Scientist: The binder covers a helical face and neighbouring loops of an addiction module toxin of the RelE/StbE family, from the Terrabacteria group.

The target sequence is: MSWTVKASAAFWETVRPFRDKYPRQEYVEIIKTIREAIAELAQSGEVQETGWNEHRLELSPYNDGQHFEFHVHGDDVLVVYFKRERKHIIRMVGVYDHRSIPSE

The starting binder, a nanobody, is: QVQLQESGGGLVQPGGSLRLSCAASGFTISDYRMSWVRQAPGEGREWVSRILDNTGFTYYADSVKGRFTIARDNVKNTLYLLMDSLKSDDTAVYYCARIDLGLNIGSMDIYWGQGTQVTVSS

Here is the predicted structure of the unmutated complex.
């Protein structure tokens, strides 16, 4: 069953800092991997590719049981999304590194 | 047009090794994200390994990490899966796949090969 995945301008703005952090080739790969993950989310509602380490977030502000993260560049780049299971809606929240991900 | 032909499967004992090949035609293999996917009898398809187009970074399912290696040979336009320390749980049809990202966010097409059977039994 398909899902509606929303990725706003605000979401994509969280990606911009990685442009200066990585070589251009790696930054392009980060973008492509995020696009691939969005397509997978739209099809199945989860990221199932191993090495992406998808799991539910347990820490504030994302501790409502509906926020998930996965990894897209080894363990260095974290992608957070919000899932409304009953409505089949996913909203892409932000892209972070281990230092920038919002937590307490 | 776009074709993927897998080969190298067979019957092997537990602990054995195999090398799977996927010959690509109609496109340049390094321009695309490529994957190996397997399907055991009566089960859905399971992602095994992926190699990215630009960087060549590789990713592996936890069940095969440390035992399998994905590689490509751009001269031969061929993708490989080197499988070591094979277990009975690795028995499956193995497919090569090309991943096309569409123009729109959230769109993706996957082109599959015919598959090659790997059987691990004593």
């Amino acid at each position: 069953m398909s899902w509606t995945v929303k990725a706003s301008a605000a979401f994509w703005e969280t990606v911009r800092p990685f442009r200066d952090k990585y070589p251009r080739q790696e930054y392009v790969e980060i973008i492509k991997t995020i696009r691939e993950a969005i397509a997978e989310l739209a099809q199945s509602g989860e990221v199932q590719e191993t090495g992406w380490n998808e799991h539910r977030l347990e820490l504030s502000p994302y501790n409502d049981g509906q926020h998930f993260e996965f990894h897209v560049h080894g363990d260095d780049v974290l992608v957070v999304y919000f899932k409304r299971e009953r409505k089949h809606i996913i909203r892409m929240v932000g892209v972070y590194d281990h230092r920038s991900i919002p937590s307490e | 047009q776009v074709q993927l032909q897998e080969s190298g499967g067979g019957l092997v004992q537990p602990g054995g090794s195999l090398r799977l090949s996927c010959a690509a035609s109609g496109f340049t293999i390094s321009d695309y994200r490529m994957s190996w996917v397997r399907q055991a009898p009566g089960e859905g398809r399971e992602w095994v390994s992926r190699i990215l187009d630009n960087t060549g970074f590789t990713y592996y399912a936890d069940s095969v990490k440390g035992r399998f290696t994905i590689a490509r040979d751009n001269v031969k336009n061929t993708l490989y899966l080197l499988m070591d320390s094979l277990k009975s749980d690795d028995t499956a049809v193995y497919y090569c796949a090309r991943i096309d990202l569409g123009l729109n966010i959230g769109s993706m097409d996957i082109y599959w090969g015919q598959g090659t059977q790997v059987t691990v039994s004593s």

Colleague: Every structure here is computed, as is every verdict on binding, and none is measured. Numbering is sequential along each chain, with no antibody scheme. Each candidate is compared with its parent, the best design so far.

Scientist: I'm tempted to drop Y to S at binder position 59. Would I miss a better binder?

Colleague: No, predicted binding declines sharply. Y59 in CDR2 only grazes target T50, V72, H73 and G74, yet the serine candidate cannot be placed reliably. Such light contacts don't explain so large a loss.

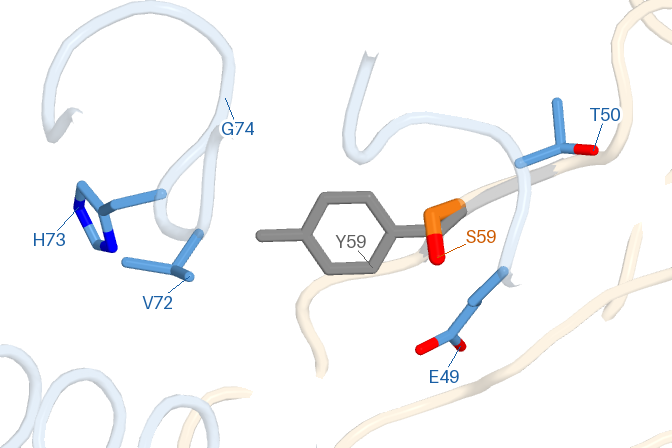
Y (gray) to S (orange) at position 59, overlaid on the parent's pose, with target E49, T50, V72, H73 and G74 in blue. Only one of the repeated predictions is pictured each time, with dashes for its possible hydrogen bonds; some don't hold up in repeat predictions, and the text doesn't count them.

Scientist: Does R to I at position 33 reduce the binder's hold?

Colleague: Yes, the predicted hold is greatly reduced. R33 in CDR1 forms salt bridges with target E29 and E36 and a hydrogen bond to T33. Isoleucine's side chain can do neither, and no dependable complex emerges.

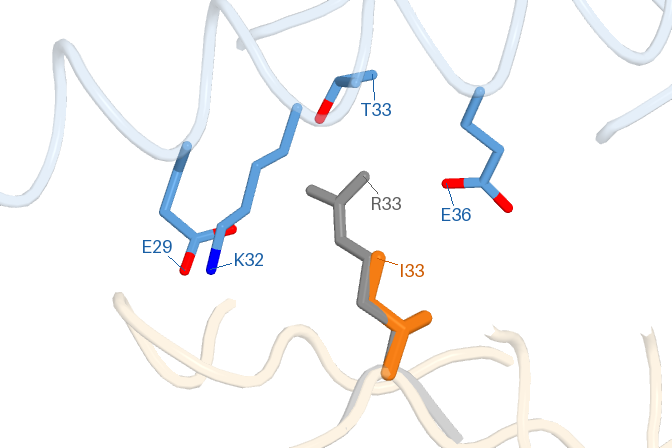
R to I at position 33, overlaid on the parent's pose, with target E29, K32, T33 and E36.

Scientist: Do R to N at position 50 and L to I at position 101 make a better binder?

Colleague: No, a far worse one is predicted, with uncertain placement. Binder R50 pairs with target E36 and E49, while binder L101 lies against K32, R35 and E36. Lost charge or altered branching could be responsible.

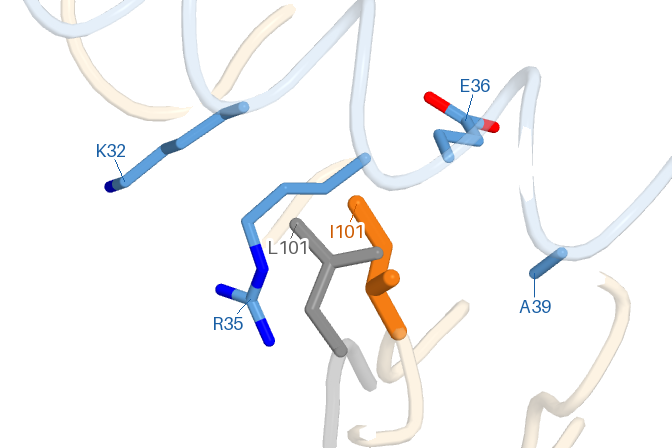
L to I at position 101, overlaid on the parent's pose, with target K32, R35, E36 and A39.

Scientist: Do F to G at position 57 and L to Q at position 103 leave affinity intact?

Colleague: No, computed affinity drops steeply, and the new contacts are unclear. Binder F57 rests on target H73, while binder L103 merely brushes R35. Losing the ring might matter, but neither mutation appears alone.

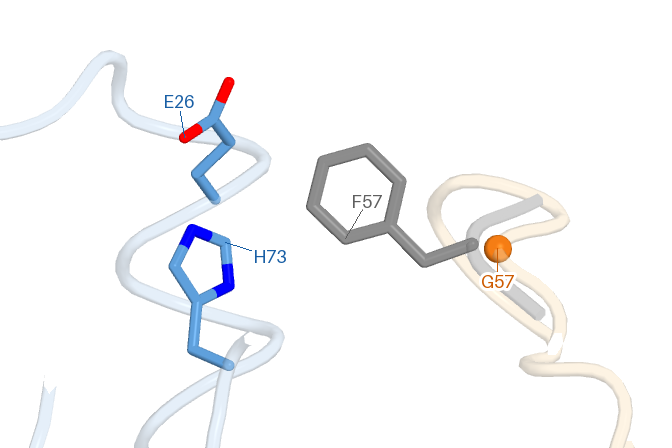
F to G at position 57, with target E26 and H73.

Scientist: Would I lose a better binder by discarding I to D at position 105?

Colleague: No, expected binding is much weaker, without a settled pose. I105 in CDR3 nestles against target W12, R35 and I38. Aspartate could in principle pair with that arginine, but probably suits the hydrophobic tryptophan and isoleucine poorly.

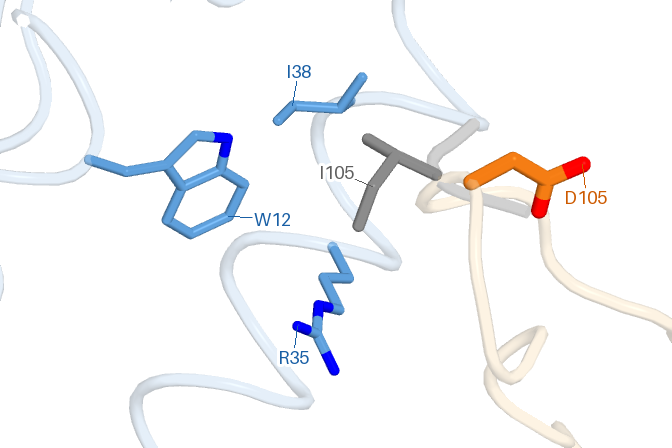
I to D at position 105, with target W12, R35 and I38.

Scientist: Does L to K at position 52 loosen the hold?

Colleague: Yes, the modelled hold is far looser, and no convincing arrangement appears. Binder L52 sits against target E29. Lysine offers a complementary charge, so the loss suggests that leucine's shape or hydrophobicity matters more here.

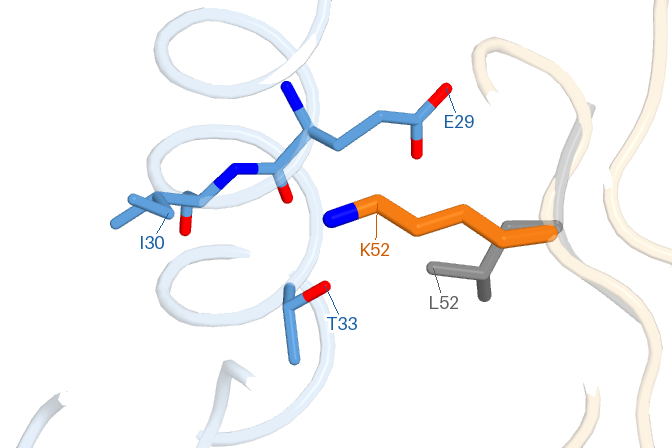
L to K at position 52, overlaid on the parent's pose, with target E29, I30 and T33.

Scientist: Is the binder better with D to K at position 53 and L to H at position 101?

Colleague: No, it is predicted to be much worse, with no trustworthy placement. Binder D53 sits near the like-charged target E29 but pairs with target K32. Lysine could repel K32, and histidine could disturb the packing that binder L101 provides.

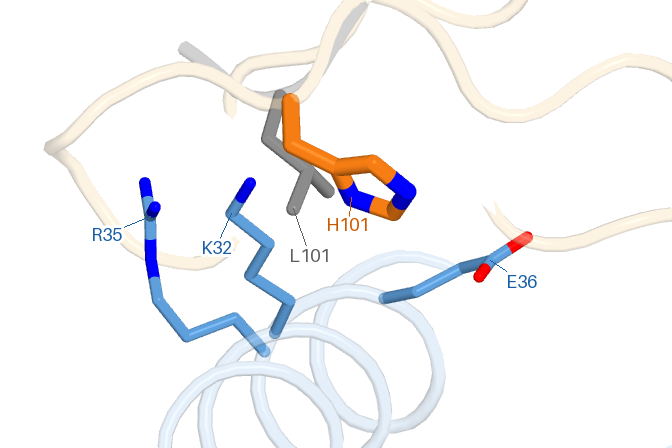
L to H at position 101, overlaid on the parent's pose, with target K32, R35 and E36.

Scientist: Does N to L at position 54 leave affinity unchanged?

Colleague: No, predicted affinity increases, and this candidate becomes the parent. N54 in CDR2 contacts and hydrogen-bonds to target Q25 and E29. Leucine keeps a backbone bond to E29 and lies against V28, E29 and K32, plausibly benefiting from their nonpolar surfaces. Binder W47 also gains contact with target T50 and G51.

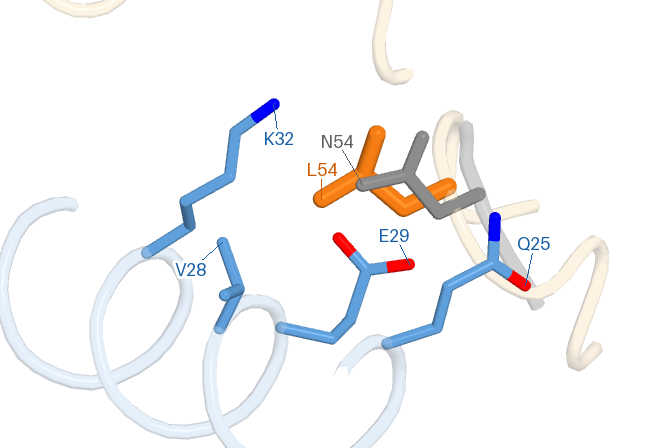
N to L at position 54, with target Q25, V28, E29 and K32.

Scientist: Suppose I drop the candidate with R to L at position 33 and R to P at position 50. Am I missing an improvement?

Colleague: No, computed binding falls heavily, and the complex is uncertain. Both binder arginines form salt bridges with target E36. Neither replacement is charged, and proline may also strain the backbone.

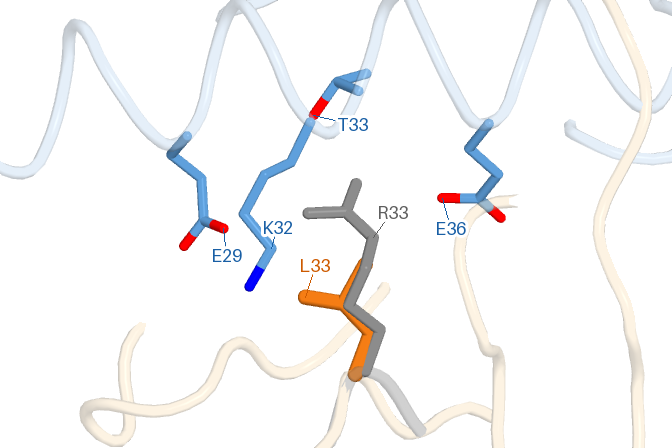
R to L at position 33, overlaid on the parent's pose, with target E29, K32, T33 and E36.

Scientist: Does G to I at position 102 weaken the grip?

Colleague: Yes, the predicted grip weakens. The backbone of binder G102 hydrogen-bonds to target R35, whereas isoleucine makes no lasting contact. Binder L54 also loses its packing with target K32, as does binder I105 with R35. Glycine may permit a loop shape that a branched residue resists.

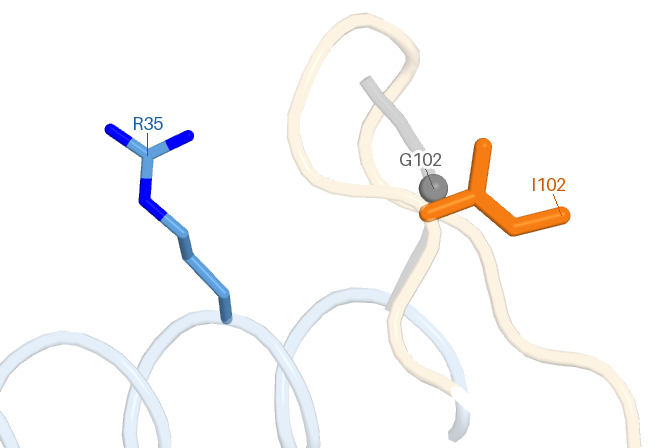
G to I at position 102, with target R35.

Scientist: Do R to N at position 33 and G to D at position 102 improve the binder?

Colleague: No, it is expected to be far worse, and its position is unresolved. Short, neutral asparagine cannot reproduce the salt bridges to target E29 and E36, and aspartate might disturb the backbone bond to target R35. Their effects can't be separated.

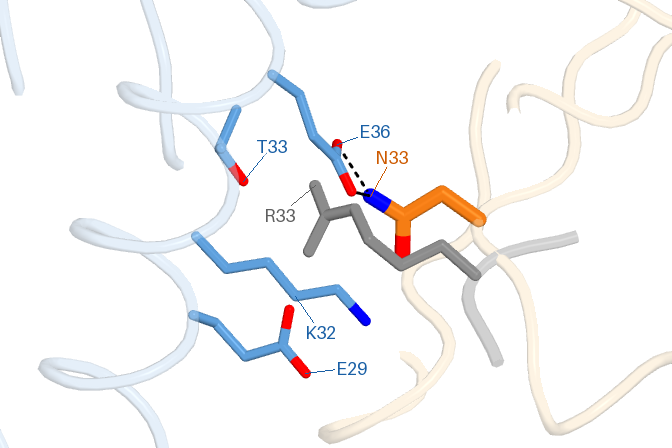
R to N at position 33, with target E29, K32, T33 and E36.

Scientist: Does affinity stay the same with I to R at position 99 and N to E at position 104?

Colleague: No, modelled affinity rises greatly, so both mutations join L54 in the new parent. I99 in CDR3 only leans on target E36, whereas arginine forms salt bridges with E36, E40 and E49. Binder S35 gains a hydrogen bond to target E49, though binder W47 loses contact with T50 and G51. Position 104 scarcely meets target R35 before or after. Matching the acidic cluster is a plausible explanation, but the gain belongs to the pair.

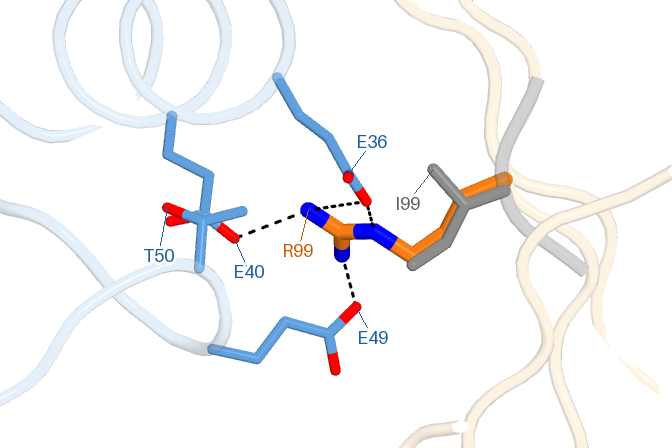
I to R at position 99, with target E36, E40, E49 and T50.

Scientist: Would setting aside R to K at position 33 with Y to M at position 59 cost me a better binder?

Colleague: No, predicted binding declines steeply, leaving no clear pose. In this parent, binder Y59 rests against target W52 and H73 and hydrogen-bonds to the H73 backbone. Methionine lacks its ring and hydroxyl. Lysine keeps the charge of binder R33, but perhaps not its spread of hydrogen bonds.

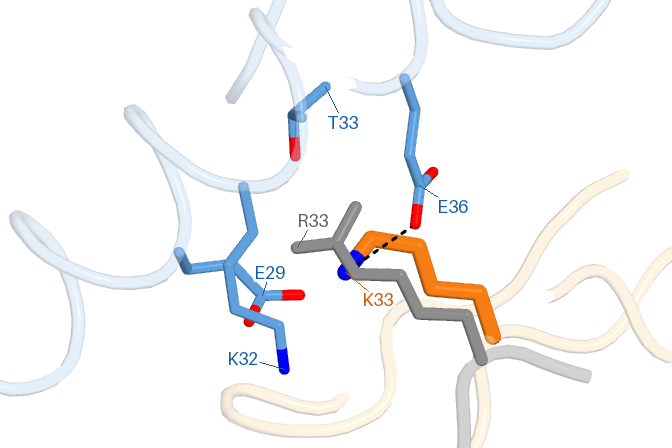
R to K at position 33, with target E29, K32, T33 and E36.

Scientist: Does R to Y at position 33 reduce the hold?

Colleague: Yes, the computed hold is much reduced, with no reliable fit. Tyrosine is large and can hydrogen-bond, but lacks a positive charge for target E29 and E36. As with isoleucine, the missing salt bridges probably matter.

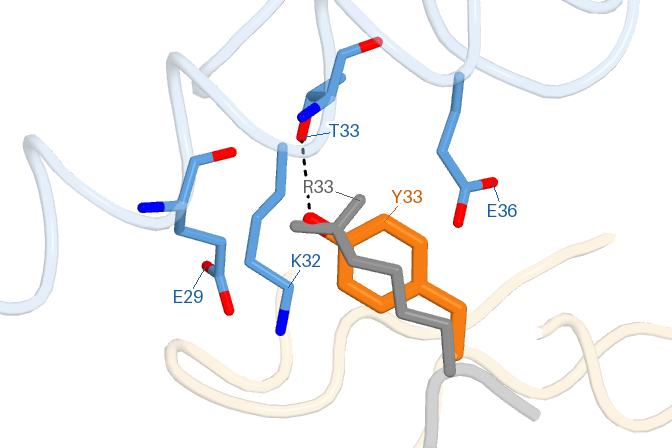
R to Y at position 33, with target E29, K32, T33 and E36.

Scientist: Do F to R at position 57 and R to I at position 99 give a better binder?

Colleague: No, the prediction is a far worse one. Binder F57 contacts target E26 and H73, and arginine keeps the H73 contact while forming a salt bridge with E26. However, binder I99 hardly reaches target E36, and that position's salt bridges vanish. Binder R33 loses its bridge to E29, and binder S35 its bond to E49. The new charge pair apparently cannot compensate.

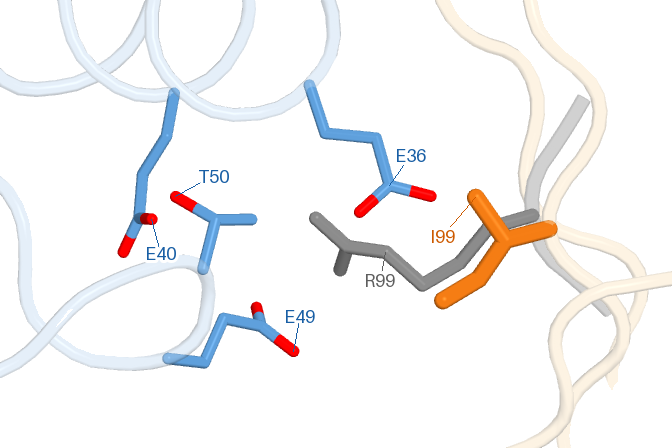
R to I at position 99, with target E36, E40, E49 and T50.

Scientist: Does M to K at position 108 preserve affinity?

Colleague: No, predicted affinity drops sharply. M108 in CDR3 fits against target E36 and A39, while lysine finds no stable partner. Binder L101 and G102 also lose contacts with target R35, and binder Y59 its bond to H73. This spot seems to prefer nonpolar packing despite the nearby glutamate.

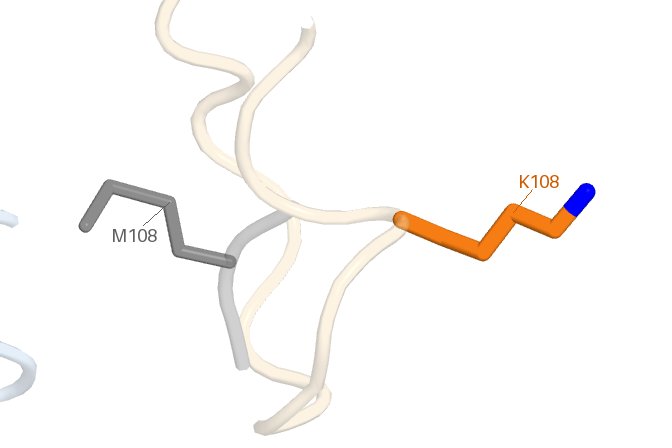
M to K at position 108, with the parent overlaid on the candidate's pose and no target residue near enough to draw.

Scientist: Which design comes out best overall?

Colleague: The one carrying L54, R99 and E104, which is predicted to bind far better than the start and has a confidently modelled interface.

Its sequence is: QVQLQESGGGLVQPGGSLRLSCAASGFTISDYRMSWVRQAPGEGREWVSRILDLTGFTYYADSVKGRFTIARDNVKNTLYLLMDSLKSDDTAVYYCARRDLGLEIGSMDIYWGQGTQVTVSS

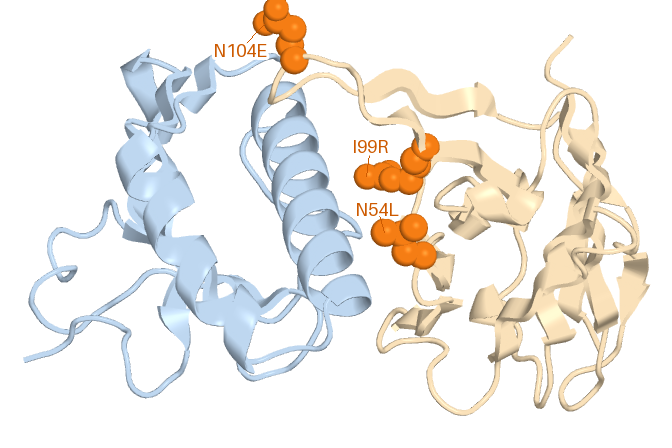
The whole final complex, with the target pale blue, the binder pale orange and side chains that differ from the start as orange spheres.

Scientist: What does this target want from a binder?

Colleague: The predictions favor arginines at binder positions 33, 50 and 99, facing the target's acidic E29, E36, E40 and E49. The evidence is most direct for R33, since the others change only alongside another mutation.

Around them, the predictions favor hydrophobic binder side chains: L52 on target E29, L54 by V28, L101 along the helix, I105 by W12 and I38, and M108 on A39. They also favor aromatics near target H73, at binder position 59 and perhaps 57, and glycine at 102, whose backbone bonds to target R35.

They disfavor replacing binder R33, shrinking Y59, adding bulk at 102, or putting lysine at 52 or 108 or aspartate at 105. An opposite charge nearby on the target is not reason enough to give up a packing residue.